# Swapping side chains on a minibinder for a DinB-like protein

The starting design was a 63-residue minibinder with three helices, set against a DinB-like domain-containing protein from Planctomycetota. All structures and binding outcomes here were computed, and none was measured in the lab.

Target sequence: MSMMDFFLPEFDHEMRGTREILTRVPDRLLDWKAHESLHTIGWNASHLADTLSWVEVTLKETSFDIAPVDGPAHETPLLESTQAIVESFDKNLAESRQLFQAATDDDLQVAWTLLQGGKELFTQPRAALIKSLFINHMIHHRAFLISYLRMNDIECPGLYG

Starting binder: QVSSAEVEAIIAEVGAGFATGNPGIQEAAVQALKDFIKKNRDDLSKDDLEELEKLLKGLENFV

Predicted structure:
């Protein structure tokens, strides 16, 4: 059993749940935030879609610079409608799944480095980063999104039962 | 005045936190960076302040 044979069933299940929640975001709530120190509903929704675009960076590169000397820090692109967010999510999901299916166990053991200003911030095997970024991190932000939607009286079904 | 070694130490602490892959530890690392910048703003060089604030902005997209 490859690492991807183990990972993909969980990934597919979680992405179906994430898509379900994204489709429930009303456009009128995209700028809503629970507190000035927290991200908006729109940011969390756009971030879920944008995070999947990192699968290519994770699997096709060995590093990424989050704060490059010669350019701006990375920012989540804020999409202006739920339709745009869901379309971006679906596109990135389809591309990500193809990349995961092609990845071998050897690919997943390759060291990957997050840089800041050309200097190492941390290095991890791709397998660890894939688990943390595309499962843990996405569930984390989805949980905030669900909570914020419920605070606004939007019905969000239980994703696990 | 904040030394280069102190700047490197906070960056290393943040990197170690992010390497865990634990969202709670990553959030704590971002908060530690925010607190360091707030406490030391007047004692950081312009270049160090710009470096740390740019790092913070990039990392906030992950928490």
């Amino acid at each position: 059993m490859s690492m991807m044979d183990f990972f993909l069933p969980e990934f597919d299940h979680e992405m179906r749940g994430t898509r379900e929640i994204l489709t429930r975001v009303p456009d009128r709530l995209l700028d809503w935030k629970a507190h000035e120190s927290l991200h908006t509903i729109g940011w969390n929704a756009s971030h879920l879609a944008d995070t999947l675009s990192w699968v290519e960076v994770t699997l096709k590169e060995t590093s990424f610079d989050i704060a490059p000397v010669d350019g701006p820090a990375h920012e989540t692109p804020l999409l202006e409608s739920t339709q745009a967010i869901v379309e971006s999510f679906d596109k990135n999901l389809a591309e990500s799944r193809q990349l995961f299916q092609a990845a071998t166990d050897d690919d997943l053991q390759v060291a990957w480095t997050l840089l800041q200003g050309g200097k190492e911030l941390f290095t991890q095997p791709r397998a660890a980063l894939i688990k943390s970024l595309f499962i843990n991190h996405m569930i984390h932000h989805r949980a905030f999104l669900i909570s914020y939607l419920r605070m606004n009286d939007i019905e969000c079904p239980g994703l696990y039962g | 005045q904040v030394s280069s070694a102190e700047v490197e130490a906070i960056i290393a602490e943040v990197g170690a936190g992010f390497a865990t892959g634990n969202p709670g530890i990553q959030e704590a690392a971002v908060q530690a960076l925010k607190d360091f910048i707030k406490k030391n703003r007047d004692d950081l060089s312009k270049d160090d302040l710009e470096e740390l604030e740019k790092l913070l902005k990039g990392l906030e997209n992950f928490v």

In the starting model, all three helices met the target. On helix 1, Phe18 and Ala19 rested against the target's Phe122, and the backbone of Ala19 hydrogen-bonded to target Gln124. On helix 2, Pro23 lay against target Asn136 and His140, while Glu27 hydrogen-bonded to that same histidine.

Helix 3 followed a long target loop. The binder's Lys54 hydrogen-bonded to the loop's backbone, Lys57 formed a salt bridge with target Glu75, and Asn61 bonded to target His47, His74 and Thr76. Nearby, the binder's Leu55 leaned on target Gln116, Phe62 nestled against target Trp54 and Leu133, and the backbone of Val63 reached target His39.

Each candidate carried one swap in the binder and was compared with the running best, initially the starting design.

## 1. p.Gly58Asn

The predicted effect of p.Gly58Asn on binding was strongly detrimental. Gly58, in helix 3, had only grazed the target's Ile66, Ala73 and His74. With asparagine there, the binder could no longer be placed on the target with confidence.

Glycine has just a hydrogen for a side chain, so its few contacts can disguise a tight fit. Helix 3 probably passed too close to the target loop to admit anything larger. The starting design stayed in place.

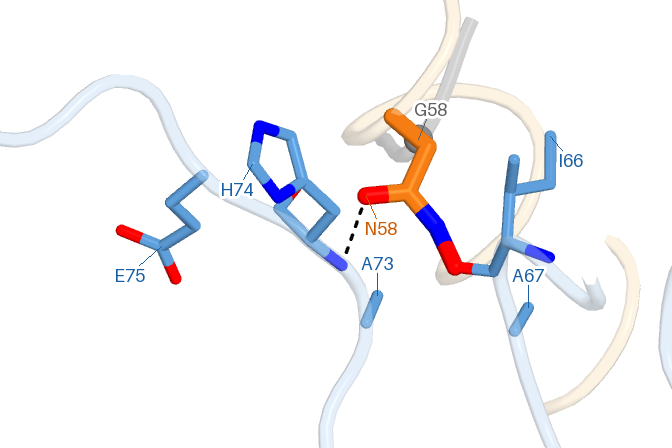
The p.Gly58Asn swap beside target Ile66, Ala73 and His74, with the old side chain in gray, the new one in orange and target residues in blue. Here and below, any dashes link polar atoms that lie close in one sampled model; the text counts only contacts that most of the models share.

## 2. p.Pro23Gly

The modelled interface after p.Pro23Gly was plausibly less stable. Pro23 had pressed against the target's Asn136 and His140 from helix 2, whereas glycine kept no consistent contact.

Proline offers a compact ring of carbons to pack against and also restrains the backbone. Glycine does neither, and either loss could have contributed. The proline was kept.

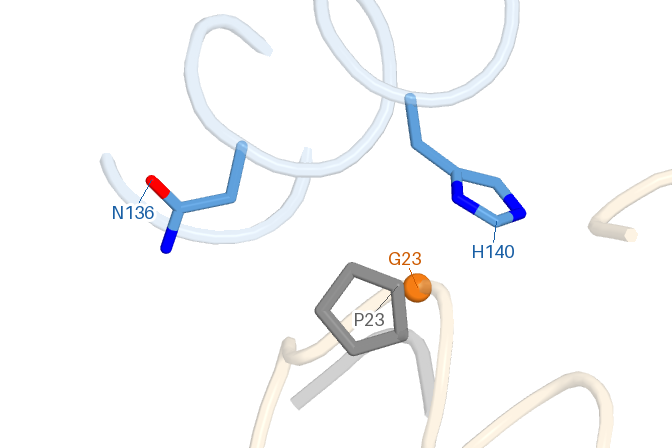
The p.Pro23Gly swap with target Asn136 and His140.

## 3. p.Phe18Leu

The expected effect of p.Phe18Leu on affinity was beneficial. In helix 1, Phe18 had rested on the target's Phe122. Leucine held that contact and also reached target Leu121.

Both side chains are hydrophobic, but leucine is smaller and branched, and it may have fitted this nonpolar stretch of strand better than a flat ring. This candidate became the running best, and Leu18 was carried forward.

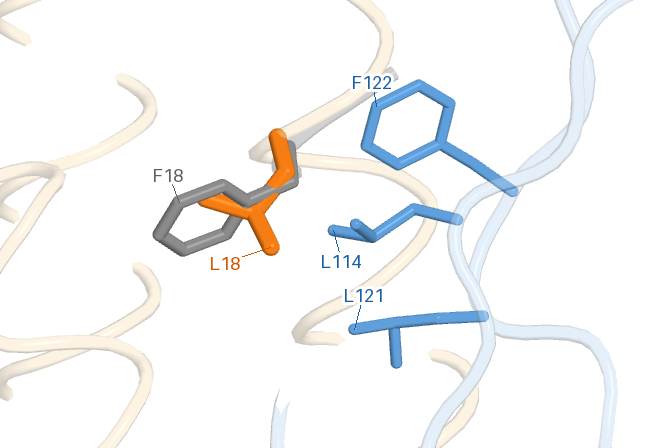
The p.Phe18Leu swap among target Leu114, Leu121 and Phe122.

## 4. p.Ala19Val

The effect of p.Ala19Val on predicted binding was neutral. In the model of the running best, Ala19 of helix 1 sat against the target's Phe122. Valine did too, while also packing on target Gln124 and hydrogen-bonding to it through the backbone.

That bond needs no particular side chain, and alanine had made it in the starting model. There was apparently room for valine but little to gain from it, so Ala19 remained.

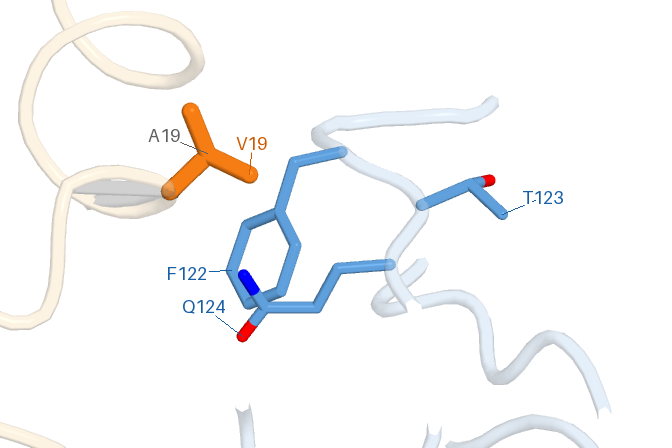
The p.Ala19Val swap next to target Phe122, Thr123 and Gln124.

## 5. p.Asn61Gly

After p.Asn61Gly, the predicted interface was plausibly more stable. Near the end of helix 3, Asn61 had lain against the target's His74 and hydrogen-bonded to both the His74 backbone and Thr76. Glycine bonded to the same residues using its own backbone.

The asparagine side chain was therefore dispensable for holding this loop. Removing it may have let the two chains settle closer, or allowed a more comfortable backbone shape at the helix end. The new running best carried both Leu18 and Gly61.

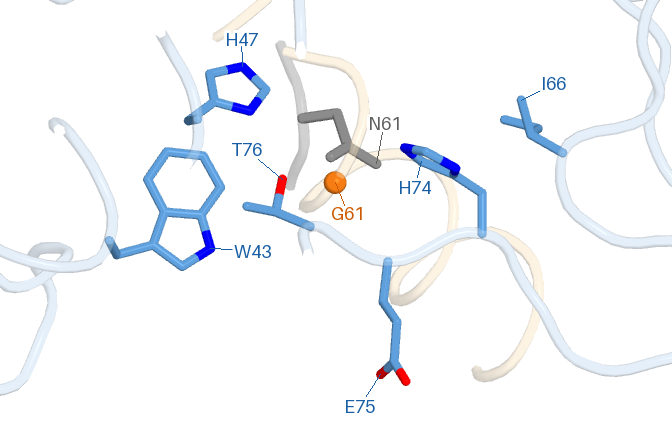
The p.Asn61Gly swap with target His47, His74, Glu75 and Thr76.

## 6. p.Gln31Ala

No effect on affinity was expected from p.Gln31Ala. Neither glutamine nor alanine made lasting contact with the target from this spot in helix 2. Both are comfortable in helices, so the swap probably left the fold as undisturbed as the interface. It was not adopted.

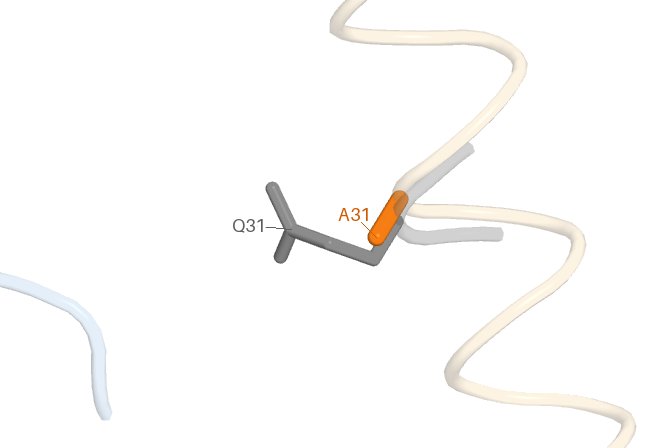
The p.Gln31Ala swap, with no target residue near enough to be drawn.

## 7. p.Phe62Asn

The computed effect of p.Phe62Asn on binding was severely detrimental. At the end of helix 3, Phe62 had packed against the target's Trp54, Leu114 and Leu133. Asparagine kept the backbone hydrogen bond to target His137 but left that hydrophobic cluster, instead touching target Ile66 and bonding to target His74.

Contacts shifted elsewhere too. The backbones of binder Gly21 and Glu60 gained bonds to target Asn136 and His39, respectively. Meanwhile, binder Ala19 lost its bond to target Gln124, binder Gly61 lost its bond to target His74, and binder Lys54 came off target Ala73.

The phenyl ring likely served as an anchor, and the new polar contacts seem to have been poor compensation for it. Phe62 stayed.

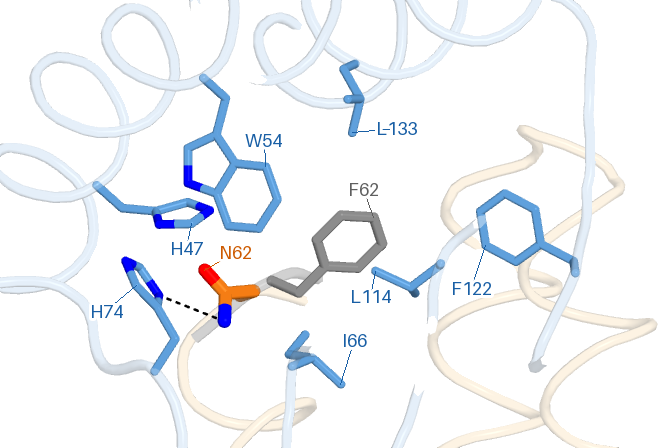
The p.Phe62Asn swap amid target Trp54, Ile66, His74, Leu114 and Leu133.

## 8. p.Ser4Arg

With p.Ser4Arg, the modelled interface was plausibly as stable as before. Ser4, early in helix 1, had no regular partner on the target. The longer arginine brought a positive charge close to the target's Lys119, which is also positive.

Like charges repel, but flexible side chains at the edge of an interface can move apart and be screened by water, which may explain the lack of a clear penalty. The running best was unchanged.

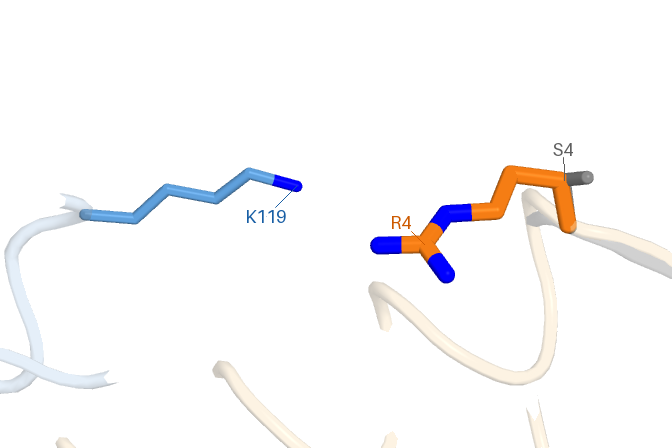
The p.Ser4Arg swap near target Lys119.

## 9. p.Asp43Lys

The predicted effect of p.Asp43Lys on affinity was negligible. This swap reversed a charge in helix 2, but neither aspartate nor lysine engaged the target in any sustained way. The position was presumably too remote for its charge to matter, and Asp43 was retained.

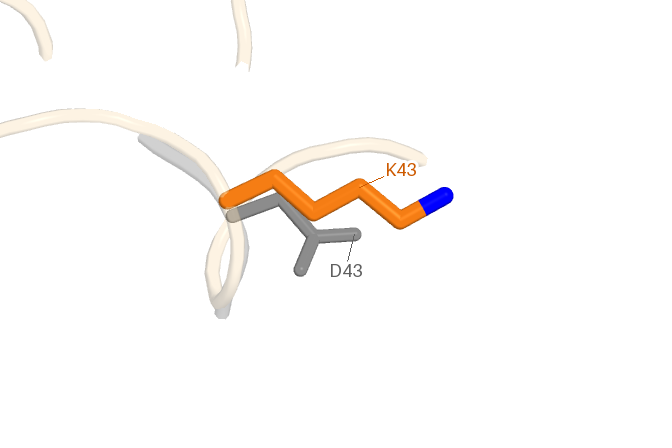
The p.Asp43Lys swap, with no target residue close enough to appear.

## 10. p.Glu8Asp

In the prediction, p.Glu8Asp had a neutral effect on binding. Glu8 in helix 1 had made no dependable contact, and the shorter aspartate only brushed the target's Lys119. Opposite charges can attract, but this glancing approach did not amount to a salt bridge and apparently added little. The swap was set aside.

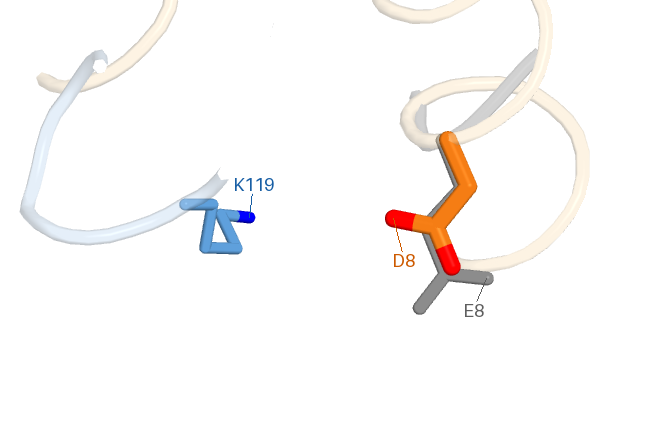
The p.Glu8Asp swap near target Lys119.

## 11. p.Ile11Tyr

The computed interface after p.Ile11Tyr was plausibly less stable. Ile11 in helix 1 had packed against the target's Gln116, and tyrosine did the same. However, the binder's Glu51 lost its hydrogen bond to that glutamine.

Tyrosine may have matched the local shape less well than isoleucine, disturbing the arrangement around Gln116. A swap can keep its own contact and still cost another residue one. Ile11 was kept.

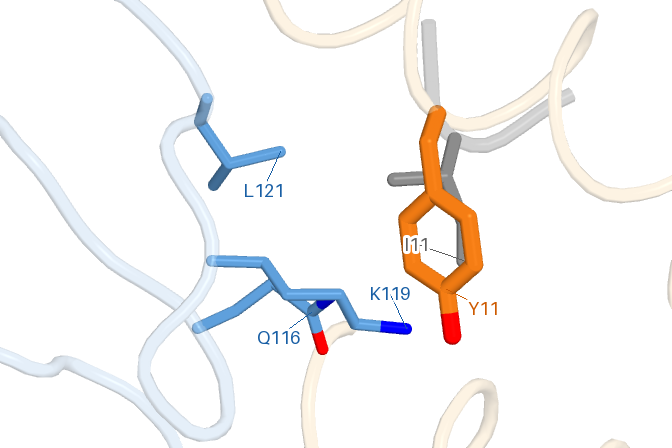
The p.Ile11Tyr swap with target Gln116, Lys119 and Leu121.

## 12. p.Gly21Gln

For p.Gly21Gln, essentially no change in affinity was expected. Gly21, in the loop between helices 1 and 2, had skimmed the target's Ser132 and Asn136. Glutamine packed against target Ala128 and Ser132 and made a backbone hydrogen bond to Asn136. The binder's Gln26 also gained a bond to target Ser132.

The contacts do not explain why this brought no benefit, though polar groups must give up bonds to water to form new ones. The running best kept its glycine.

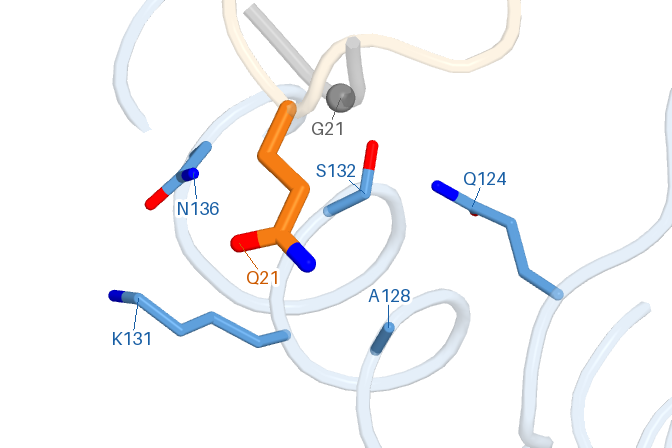
The p.Gly21Gln swap beside target Ala128, Ser132 and Asn136.

## 13. p.Gly15Val

The effect of p.Gly15Val on modelled binding was heavily detrimental. Gly15 in helix 1 had been in light contact with the target's Leu121 and Phe122. Valine packed on Leu121, but the binder's Ala19, one turn along, lost its contact with Phe122.

The branched side chain probably acted as a wedge, holding the helix away from the strand despite being a good chemical match for leucine. Gly15 remained.

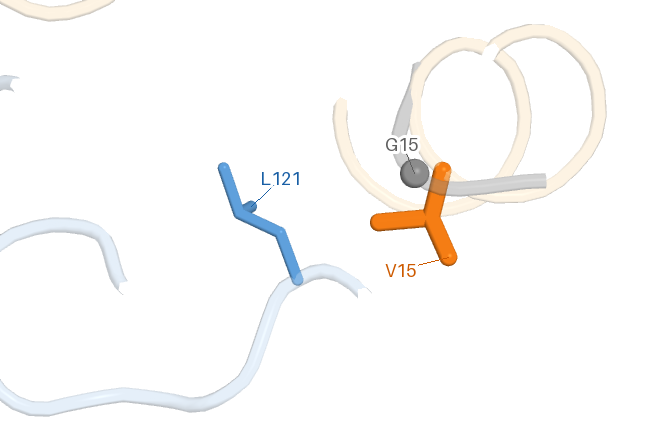
The p.Gly15Val swap against target Leu121.

## 14. p.Leu55Tyr

Following p.Leu55Tyr, the predicted interface was plausibly far less stable. Leu55 in helix 3 had leaned on the target's Gln116. Tyrosine kept that contact and extended to target Ile66 and Leu121.

The added contacts alone do not account for the drop. The larger ring may have crowded the space between the target's loop and strand, or placed its hydroxyl in nonpolar surroundings. Leu55 was retained.

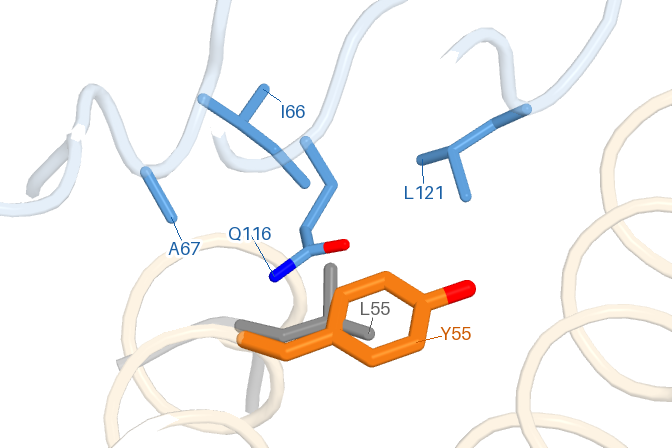
The p.Leu55Tyr swap among target Ile66, Gln116 and Leu121.

## 15. p.Gly58Leu

The expected effect of p.Gly58Leu on affinity was sharply detrimental. Where glycine had let helix 3 slip past the target's Ile66, Ala73 and His74, leucine left the binder without a reliable modelled position.

Polar asparagine and hydrophobic leucine had now given the same result here, suggesting that the obstacle was size rather than polarity. The running best kept Gly58.

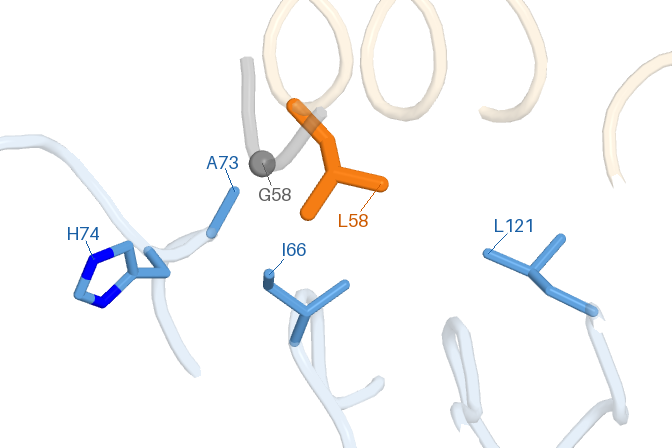
The p.Gly58Leu swap with target Ile66, Ala73, His74 and Leu121.

## 16. p.Ile11Ala

The predicted effect of p.Ile11Ala on binding was unfavorable. Alanine gave up the packing of Ile11 against the target's Gln116 and made only faint contact with target Leu121.

Since tyrosine had also fared worse, this helix 1 position seems to call for a medium-sized side chain that reaches Gln116 without disturbing it. The swap was not carried forward.

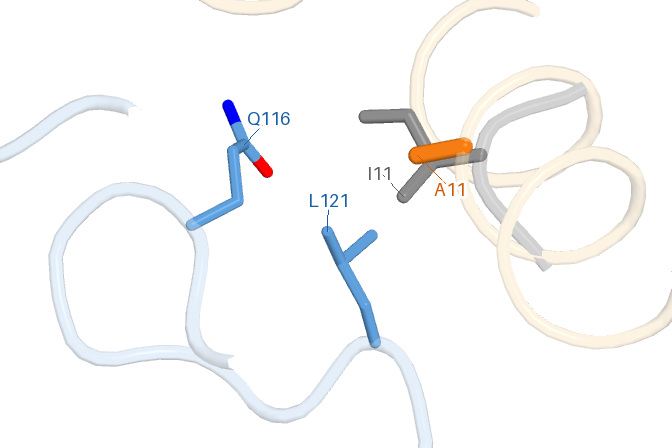
The p.Ile11Ala swap near target Gln116 and Leu121.

## The best design

The overall best combined p.Phe18Leu and p.Asn61Gly. It was predicted to bind far better than the starting design, and its interface was modelled with confidence.

Final binder: QVSSAEVEAIIAEVGAGLATGNPGIQEAAVQALKDFIKKNRDDLSKDDLEELEKLLKGLEGFV

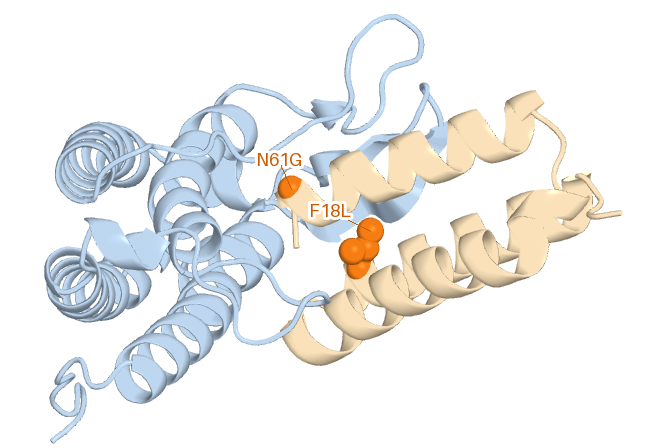
The whole final complex, with the target in pale blue, the binder in pale orange and the side chains that differ from the start as orange spheres.

## What this target wants from a binder

The predictions favor a large hydrophobic anchor at binder position 62, where phenylalanine met target Trp54, Leu114 and Leu133. Around it, they favor moderately sized nonpolar side chains on the binder: Leu18 against target Phe122, Ile11 and Leu55 against target Gln116, and Pro23 against target Asn136 and His140.

They also favor glycine where the chains come close. Binder Gly15 and Gly58 appeared to leave necessary clearance, and Gly61 held target His74 and Thr76 through its backbone alone.

Polar contacts completed the final model, with binder Glu27 bonded to target His140, binder Glu51 to target Gln116 and Lys119, binder Lys54 to the target loop's backbone, and binder Lys57 to target Glu75. None of those binder residues was swapped, so their individual worth is untested. Binder positions 4, 8, 19, 21, 31 and 43 each tolerated the swap tried, without clear gain.

The predictions argue against bulk at binder positions 15 and 58, tyrosine at 11 or 55, trimming 11 or 23, and a small polar residue at 62. Throughout, a close fit seemed to matter more than extra contacts.